User: The target is a bacterial phosphoserine phosphatase: MAGLDEAVLKQVYDERIRLTEGAEKLIETVHQAGWKVGLVSGGFTYFTSLLQKRLGLDFVAANTLEIVDGKLTGRVIGRIVDAQVKKALLIQKSKDWNIDLAASVALGDGANDLPMLETAGLGIAFHAKPKVRELAPYALSHGGLDRALYLLSCLEVEA

The starting design is an 82-residue minibinder: MEFKPNMTPEERREVFLKLLKEKFPGKKDLTDEDIVELLAFIFKNKKLGEKYFEELKKNVDARWFPPSPGLILLDFEEEENQ

In silico complex, binder last:
Amino acid sequence: MAGLDEAVLKQVYDERIRLTEGAEKLIETVHQAGWKVGLVSGGFTYFTSLLQKRLGLDFVAANTLEIVDGKLTGRVIGRIVDAQVKKALLIQKSKDWNIDLAASVALGDGANDLPMLETAGLGIAFHAKPKVRELAPYALSHGGLDRALYLLSCLEVEA
Amino acid sequence: MEFKPNMTPEERREVFLKLLKEKFPGKKDLTDEDIVELLAFIFKNKKLGEKYFEELKKNVDARWFPPSPGLILLDFEEEENQ
Repeated sequence: MAGLDEAVLKQVYDERIRLTEGAEKLIETVHQAGWKVGLVSGGFTYFTSLLQKRLGLDFVAANTLEIVDGKLTGRVIGRIVDAQVKKALLIQKSKDWNIDLAASVALGDGANDLPMLETAGLGIAFHAKPKVRELAPYALSHGGLDRALYLLSCLEVEA
Repeated sequence: MEFKPNMTPEERREVFLKLLKEKFPGKKDLTDEDIVELLAFIFKNKKLGEKYFEELKKNVDARWFPPSPGLILLDFEEEENQ
């Protein structure tokens, strides 16, 4: 990636970055109920910034690709969003918005999400591999993100 | 329509299906998508949602109810993002 024109990032966004099924419905629904919605990602801030504008997200965190004179340097700069950073951000945003941590919800698909999922009031493994699904407090493995409304409404679903 | 203490997940689903039939009387067969639409409607309607969840909490042994407002953090990655 070093030496590539930054315009490659727009092409990647247009061609490869897709919203998870049901994401817009879930976000719109909980926003209208007064909730805050954030995105924490091991991906890159170029993409999460575009998603933030598109979806009206209250918070985003991701890794930042260094761009100098319109070109990627091949370096990641700033804070690296790893498993412990994701957990710390959940706790920090709960405090920032004066929302009890017990009222927080987290969804993720990877082992690096487990600390965050275990810390949230409702942690949900979403289309996760079996090992991650088994370790997470809750799981959704069928349908889109909007199926999280079952768990938010205290209905259980098939894992 | 009645929620009762210690209902199983299947019993709670059946109560929601009865509620759906009351709200959408012309629809003969309800799918998971229809249930999601009803839940979204209830969740968005603050007065109905608050009343509904308060009644549910009284009658259902649920492990978690979100207070309002809540917080959601999402982590979803593209399969080809790496």

How does it sit?

Reply: Binder residues L71 to D75 form a strand that hydrogen bonds between two target strands, around G38 and V105. The binder's second helix lies against target Y150 and its neighbours, and its F43 reaches target T29, V30 and W35. All structures and outcomes here are computed rather than measured, so they may be mistaken.

User: What does F43Y do?

Reply: F43Y is predicted to be advantageous, and this variant becomes the incumbent, the design that later mutations build on. F43 sat among target T29, V30, A33, W35 and L152, whereas Y43 rests on target V157 in a shifted pose. Binder R13 also gains hydrogen bonds to the backbone of target A102 and A103. The benefit may come from the rearrangement as much as from the tyrosine's own contact.

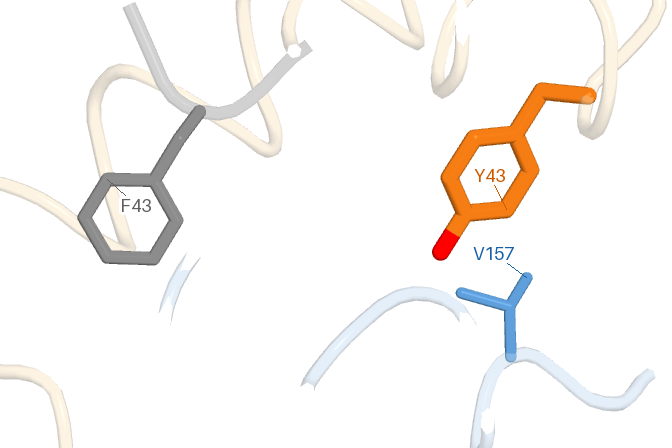
F43Y beside target V157, with the old binder laid onto the new pose, the old side chain gray, the new one orange and the target blue. Here and below, any dashes link polar atoms that lie close in one sampled model; the description keeps to bonds found in a majority of the models.

User: And D29E+V60R?

Reply: The predicted effect of D29E+V60R is negative, so the incumbent stays. In a binder loop, E29 keeps the hydrogen bonds to target S141 but loses the salt bridge to target R133. In the third helix, R60 trades packing against target L149 for a salt bridge to target D146 and contact with target Y150. The gains apparently fail to cover the losses, though neither mutation can be blamed alone.

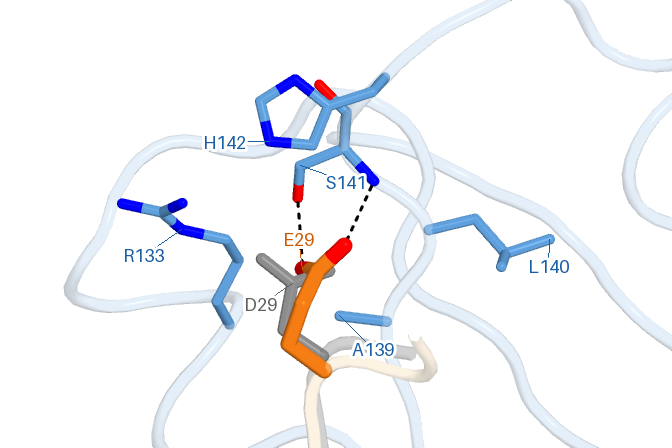
D29E with target R133, A139, L140, S141 and H142.

User: How about W64K?

Reply: W64K has a positive predicted effect and is carried forward. In the incumbent's pose, this loop tryptophan only grazes target S153 and E156, and lysine makes no lasting contact. A charged side chain may suit an exposed spot better than a large aromatic one. Elsewhere, binder F3, L17 and F24 pick up target L155, L122 and Y138, respectively.

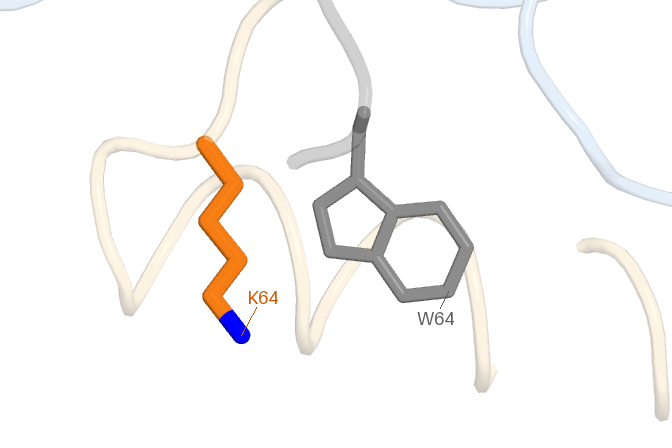
W64K, with the old binder laid onto the new pose and no target residue near enough to draw.

User: What happens with F24L+I42L?

Reply: F24L+I42L is predicted to be severely damaging and is dropped. Binder F24, in a loop, hydrogen bonded through its backbone to target Y138, while I42 in the second helix leaned on target L155. The variant cannot be placed reliably on the target, so there are no new contacts to explain the loss or to separate the two mutations.

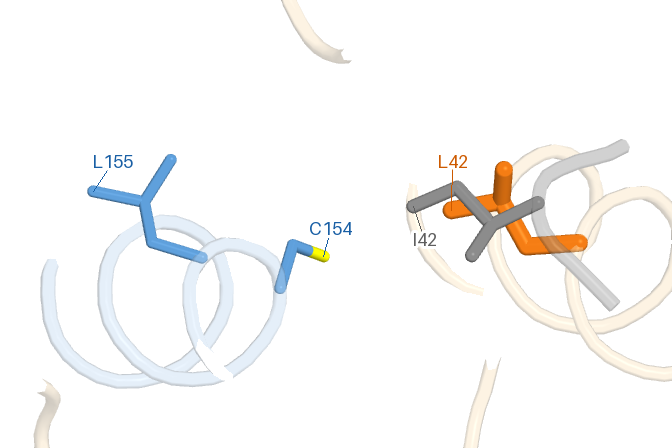
I42L beside target C154 and L155.

User: What about L30Y?

Reply: For L30Y the predicted effect is strongly negative, and leucine stays. This loop residue nestled against target Y138 and L151. Tyrosine keeps the backbone pairing with target A139 but loses that packing and a hydrogen bond to target R147. The space probably suits a compact aliphatic side chain better than a long ring with a polar tip.

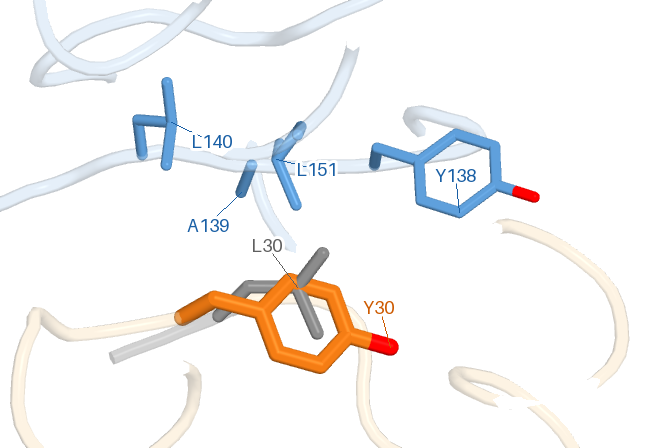
L30Y among target Y138, A139, L140 and L151.

User: How does E55F fare?

Reply: E55F is predicted to be very damaging, leaving the incumbent unchanged. Glutamate in the third helix touched target V157, whereas phenylalanine finds no stable partner. The salt bridge from binder R12 to target E156 also disappears, as does the hydrogen bond from binder F24 to target Y138. The added hydrophobic bulk seems to disturb the interface without being buried in it.

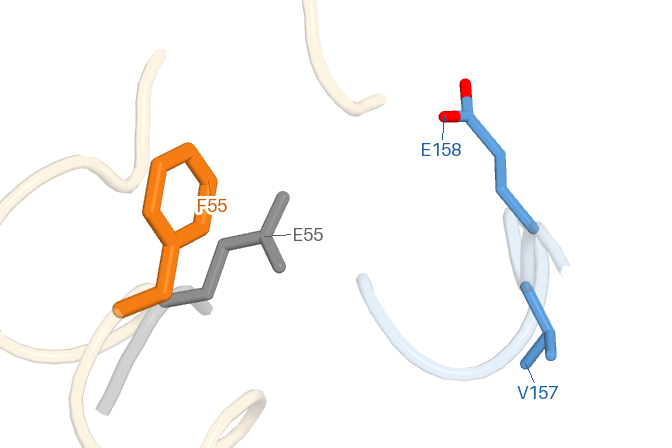
E55F near target V157 and E158.

User: And G70Y?

Reply: G70Y is predicted to be tolerated, with no clear gain, so it is not kept. Just before the binder's strand, tyrosine preserves glycine's backbone pairing with target K36 and adds packing against target W35 and A103. Binder R13 loses its own packing on target A103, however, so the ring may mostly exchange one contact for another.

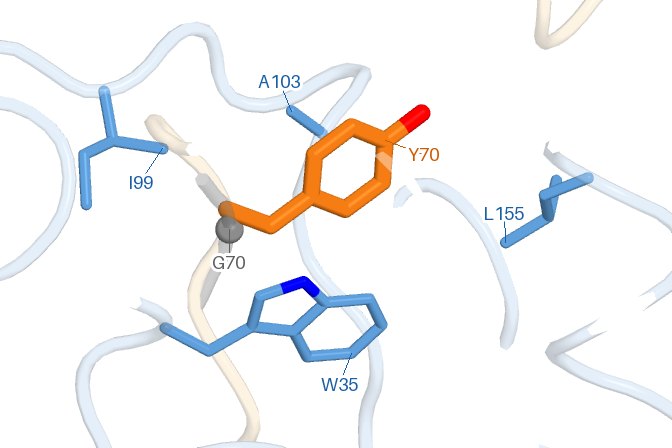
G70Y with target W35, I99, A103 and L155.

User: What does L20M do?

Reply: The prediction for L20M is negative, and the incumbent stands. In the first helix, methionine retains leucine's contact with target Y138 and also reaches target L151. Meanwhile, binder I42, Y43 and L56 lose contacts at target C154 and L155. The longer side chain may nudge the other helices out of place.

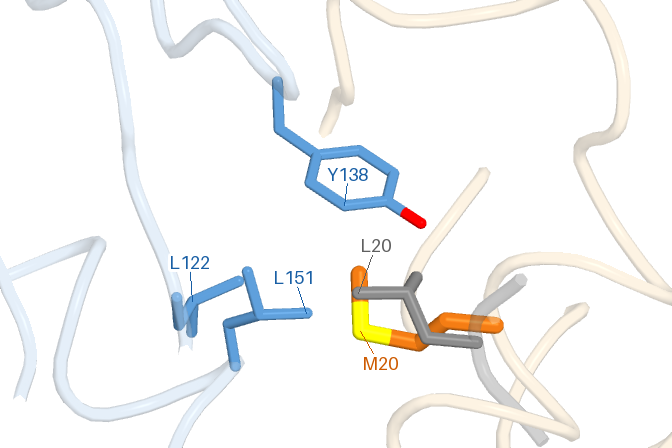
L20M beside target L122, Y138 and L151.

User: How about E79D?

Reply: E79D has a neutral predicted effect and is not adopted. Either acid, in the binder's tail, only brushes the target around R16 and I17, which probably explains why shortening it matters little.

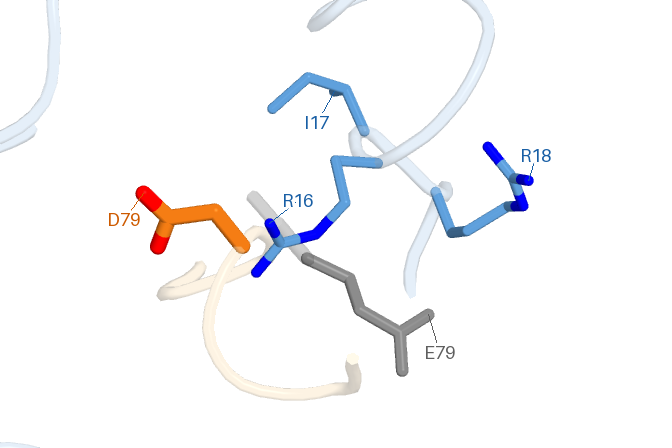
E79D near target R16, I17 and R18.

User: What happens with K57Y?

Reply: K57Y is predicted to be highly damaging, so lysine remains. Both residues lie against target Y150 from the third helix, and the local contact does not explain so large a drop. The cost may be indirect: binder R12 loses its salt bridge to target E156, and binder L30 and Y43 lose hydrogen bonds to target R147 and C154.

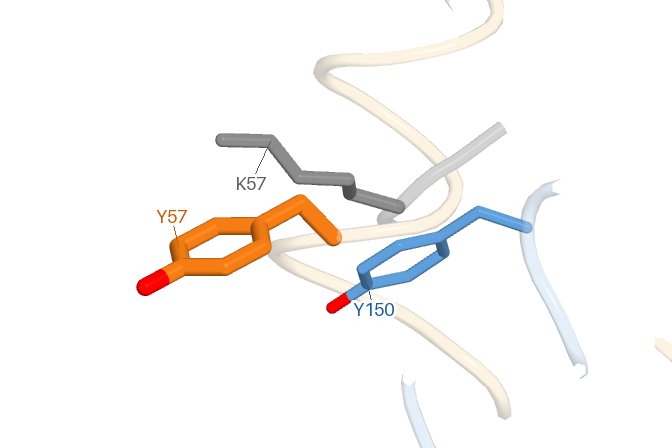
K57Y beside target Y150.

User: And E14K+L17F?

Reply: E14K+L17F is predicted to be advantageous and gives the new incumbent. Both positions are in the first helix. E14 had no consistent partner, while K14 forms a salt bridge with target D100 and touches target A102 and A103. F17 keeps leucine's contacts with target G121 and L122 and extends to A103. Complementary charge and broader packing are both plausible causes, but the credit belongs to the pair.

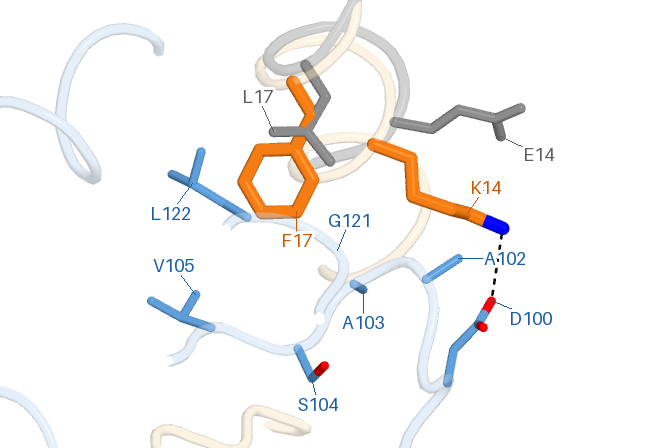
E14K+L17F with target D100, A102, A103, G121 and L122 among the surrounding residues.

User: What about L56I?

Reply: The predicted effect of L56I is positive, and it joins the incumbent. From the third helix, isoleucine meets the same target residues as leucine: Y150, S153, C154 and V157. Those partners alone do not explain the gain. The different branching may seat the helices better, since binder V15 and L19 now reach target L155.

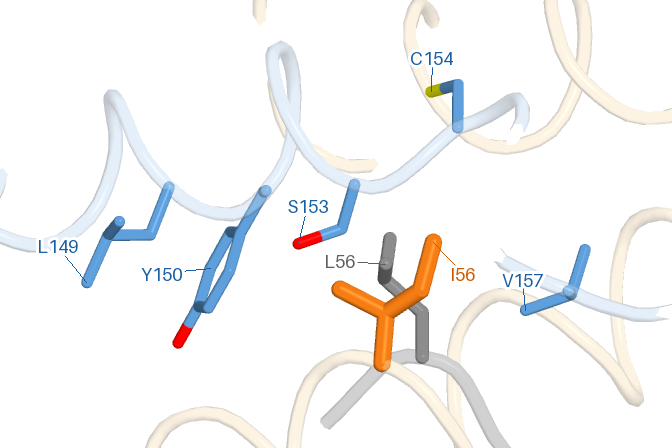
L56I among target L149, Y150, S153, C154 and V157.

User: How does Y43V fare?

Reply: Y43V is predicted to be tolerated, but the incumbent keeps tyrosine. Valine still rests on target V157 while giving up the hydrogen bonds to the backbone of target C154 and V157. This suggests that, in the present pose, neither the ring nor its hydroxyl is essential.

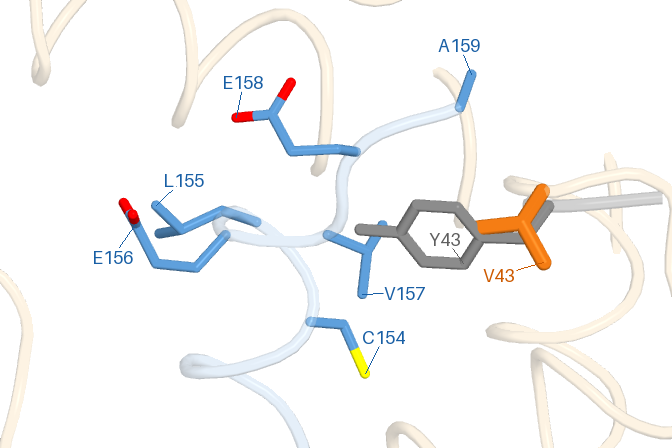
Y43V alongside target residues C154 to A159.

User: What does I56R do?

Reply: I56R is predicted to be damaging, so isoleucine is retained. Arginine hydrogen bonds to the backbone of target S153 and E156 but loses the packing against target Y150, C154 and V157. Binder V15 and L19 also let go of target L155. Polar bonds seem a poor substitute for a snug hydrophobic fit here.

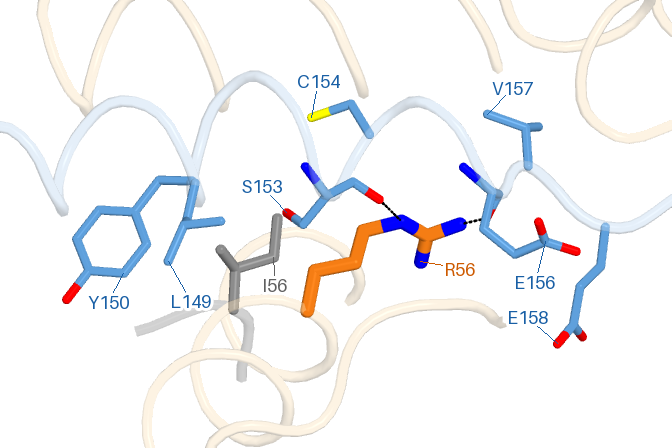
I56R with nearby target residues, including Y150, S153, C154, E156 and V157.

User: And I72L?

Reply: I72L is neutral in the predictions and is not carried forward. In the binder's strand, leucine keeps the backbone bonds to target K36 and G38 and the packing against target L26, W35, V37 and V105, losing only target L107. With the pairing intact, a similar hydrophobic side chain appears to serve about equally well.

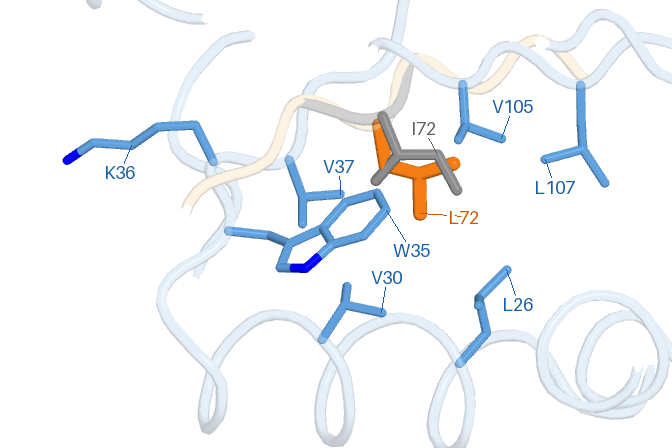
I72L among target L26, V30, W35, K36, V37, V105 and L107.

User: Which design comes out best overall?

Reply: The best carries E14K+L17F+F43Y+L56I+W64K. It is predicted to be far better than the start, with a confidently modelled interface.

Its sequence is: MEFKPNMTPEERRKVFFKLLKEKFPGKKDLTDEDIVELLAFIYKNKKLGEKYFEEIKKNVDARKFPPSPGLILLDFEEEENQ

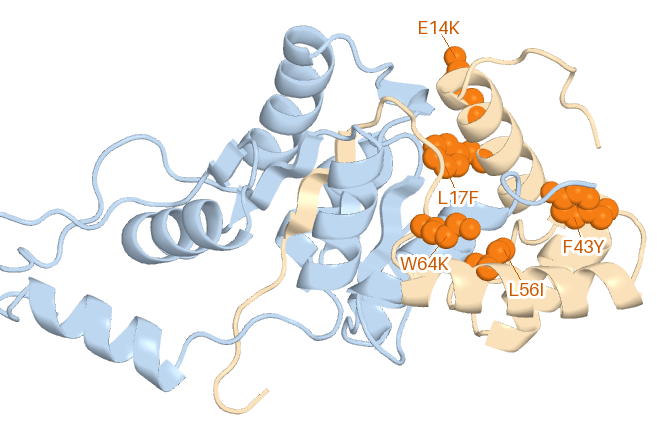
The whole final complex, with the target pale blue, the binder pale orange and side chains that differ from the start as orange spheres.

User: What does this target want from a binder?

Reply: The predictions favor a paired strand together with helices that cover the target's C-terminal end. Binder L71 to L74 supply backbone hydrogen bonds and aliphatic side chains, and binder D75 forms a salt bridge with target K86. Within that strand only position 72 is varied, and it accepts isoleucine or leucine.

Around the target stretch from Y150 to V157, fitted hydrophobic packing is favored: leucine at binder positions 20 and 30, isoleucine at 56, and tyrosine or valine at 43. Binder K14 and F17 together suit target D100 and the patch around A103, while lysine is preferred to tryptophan at binder position 64, away from the interface.

The predictions argue against the aromatic replacements at binder positions 30, 55 and 57, methionine at 20, arginine at 56, and the pairs F24L+I42L and D29E+V60R. They favor adding a contact only where the existing packing and salt bridges largely survive.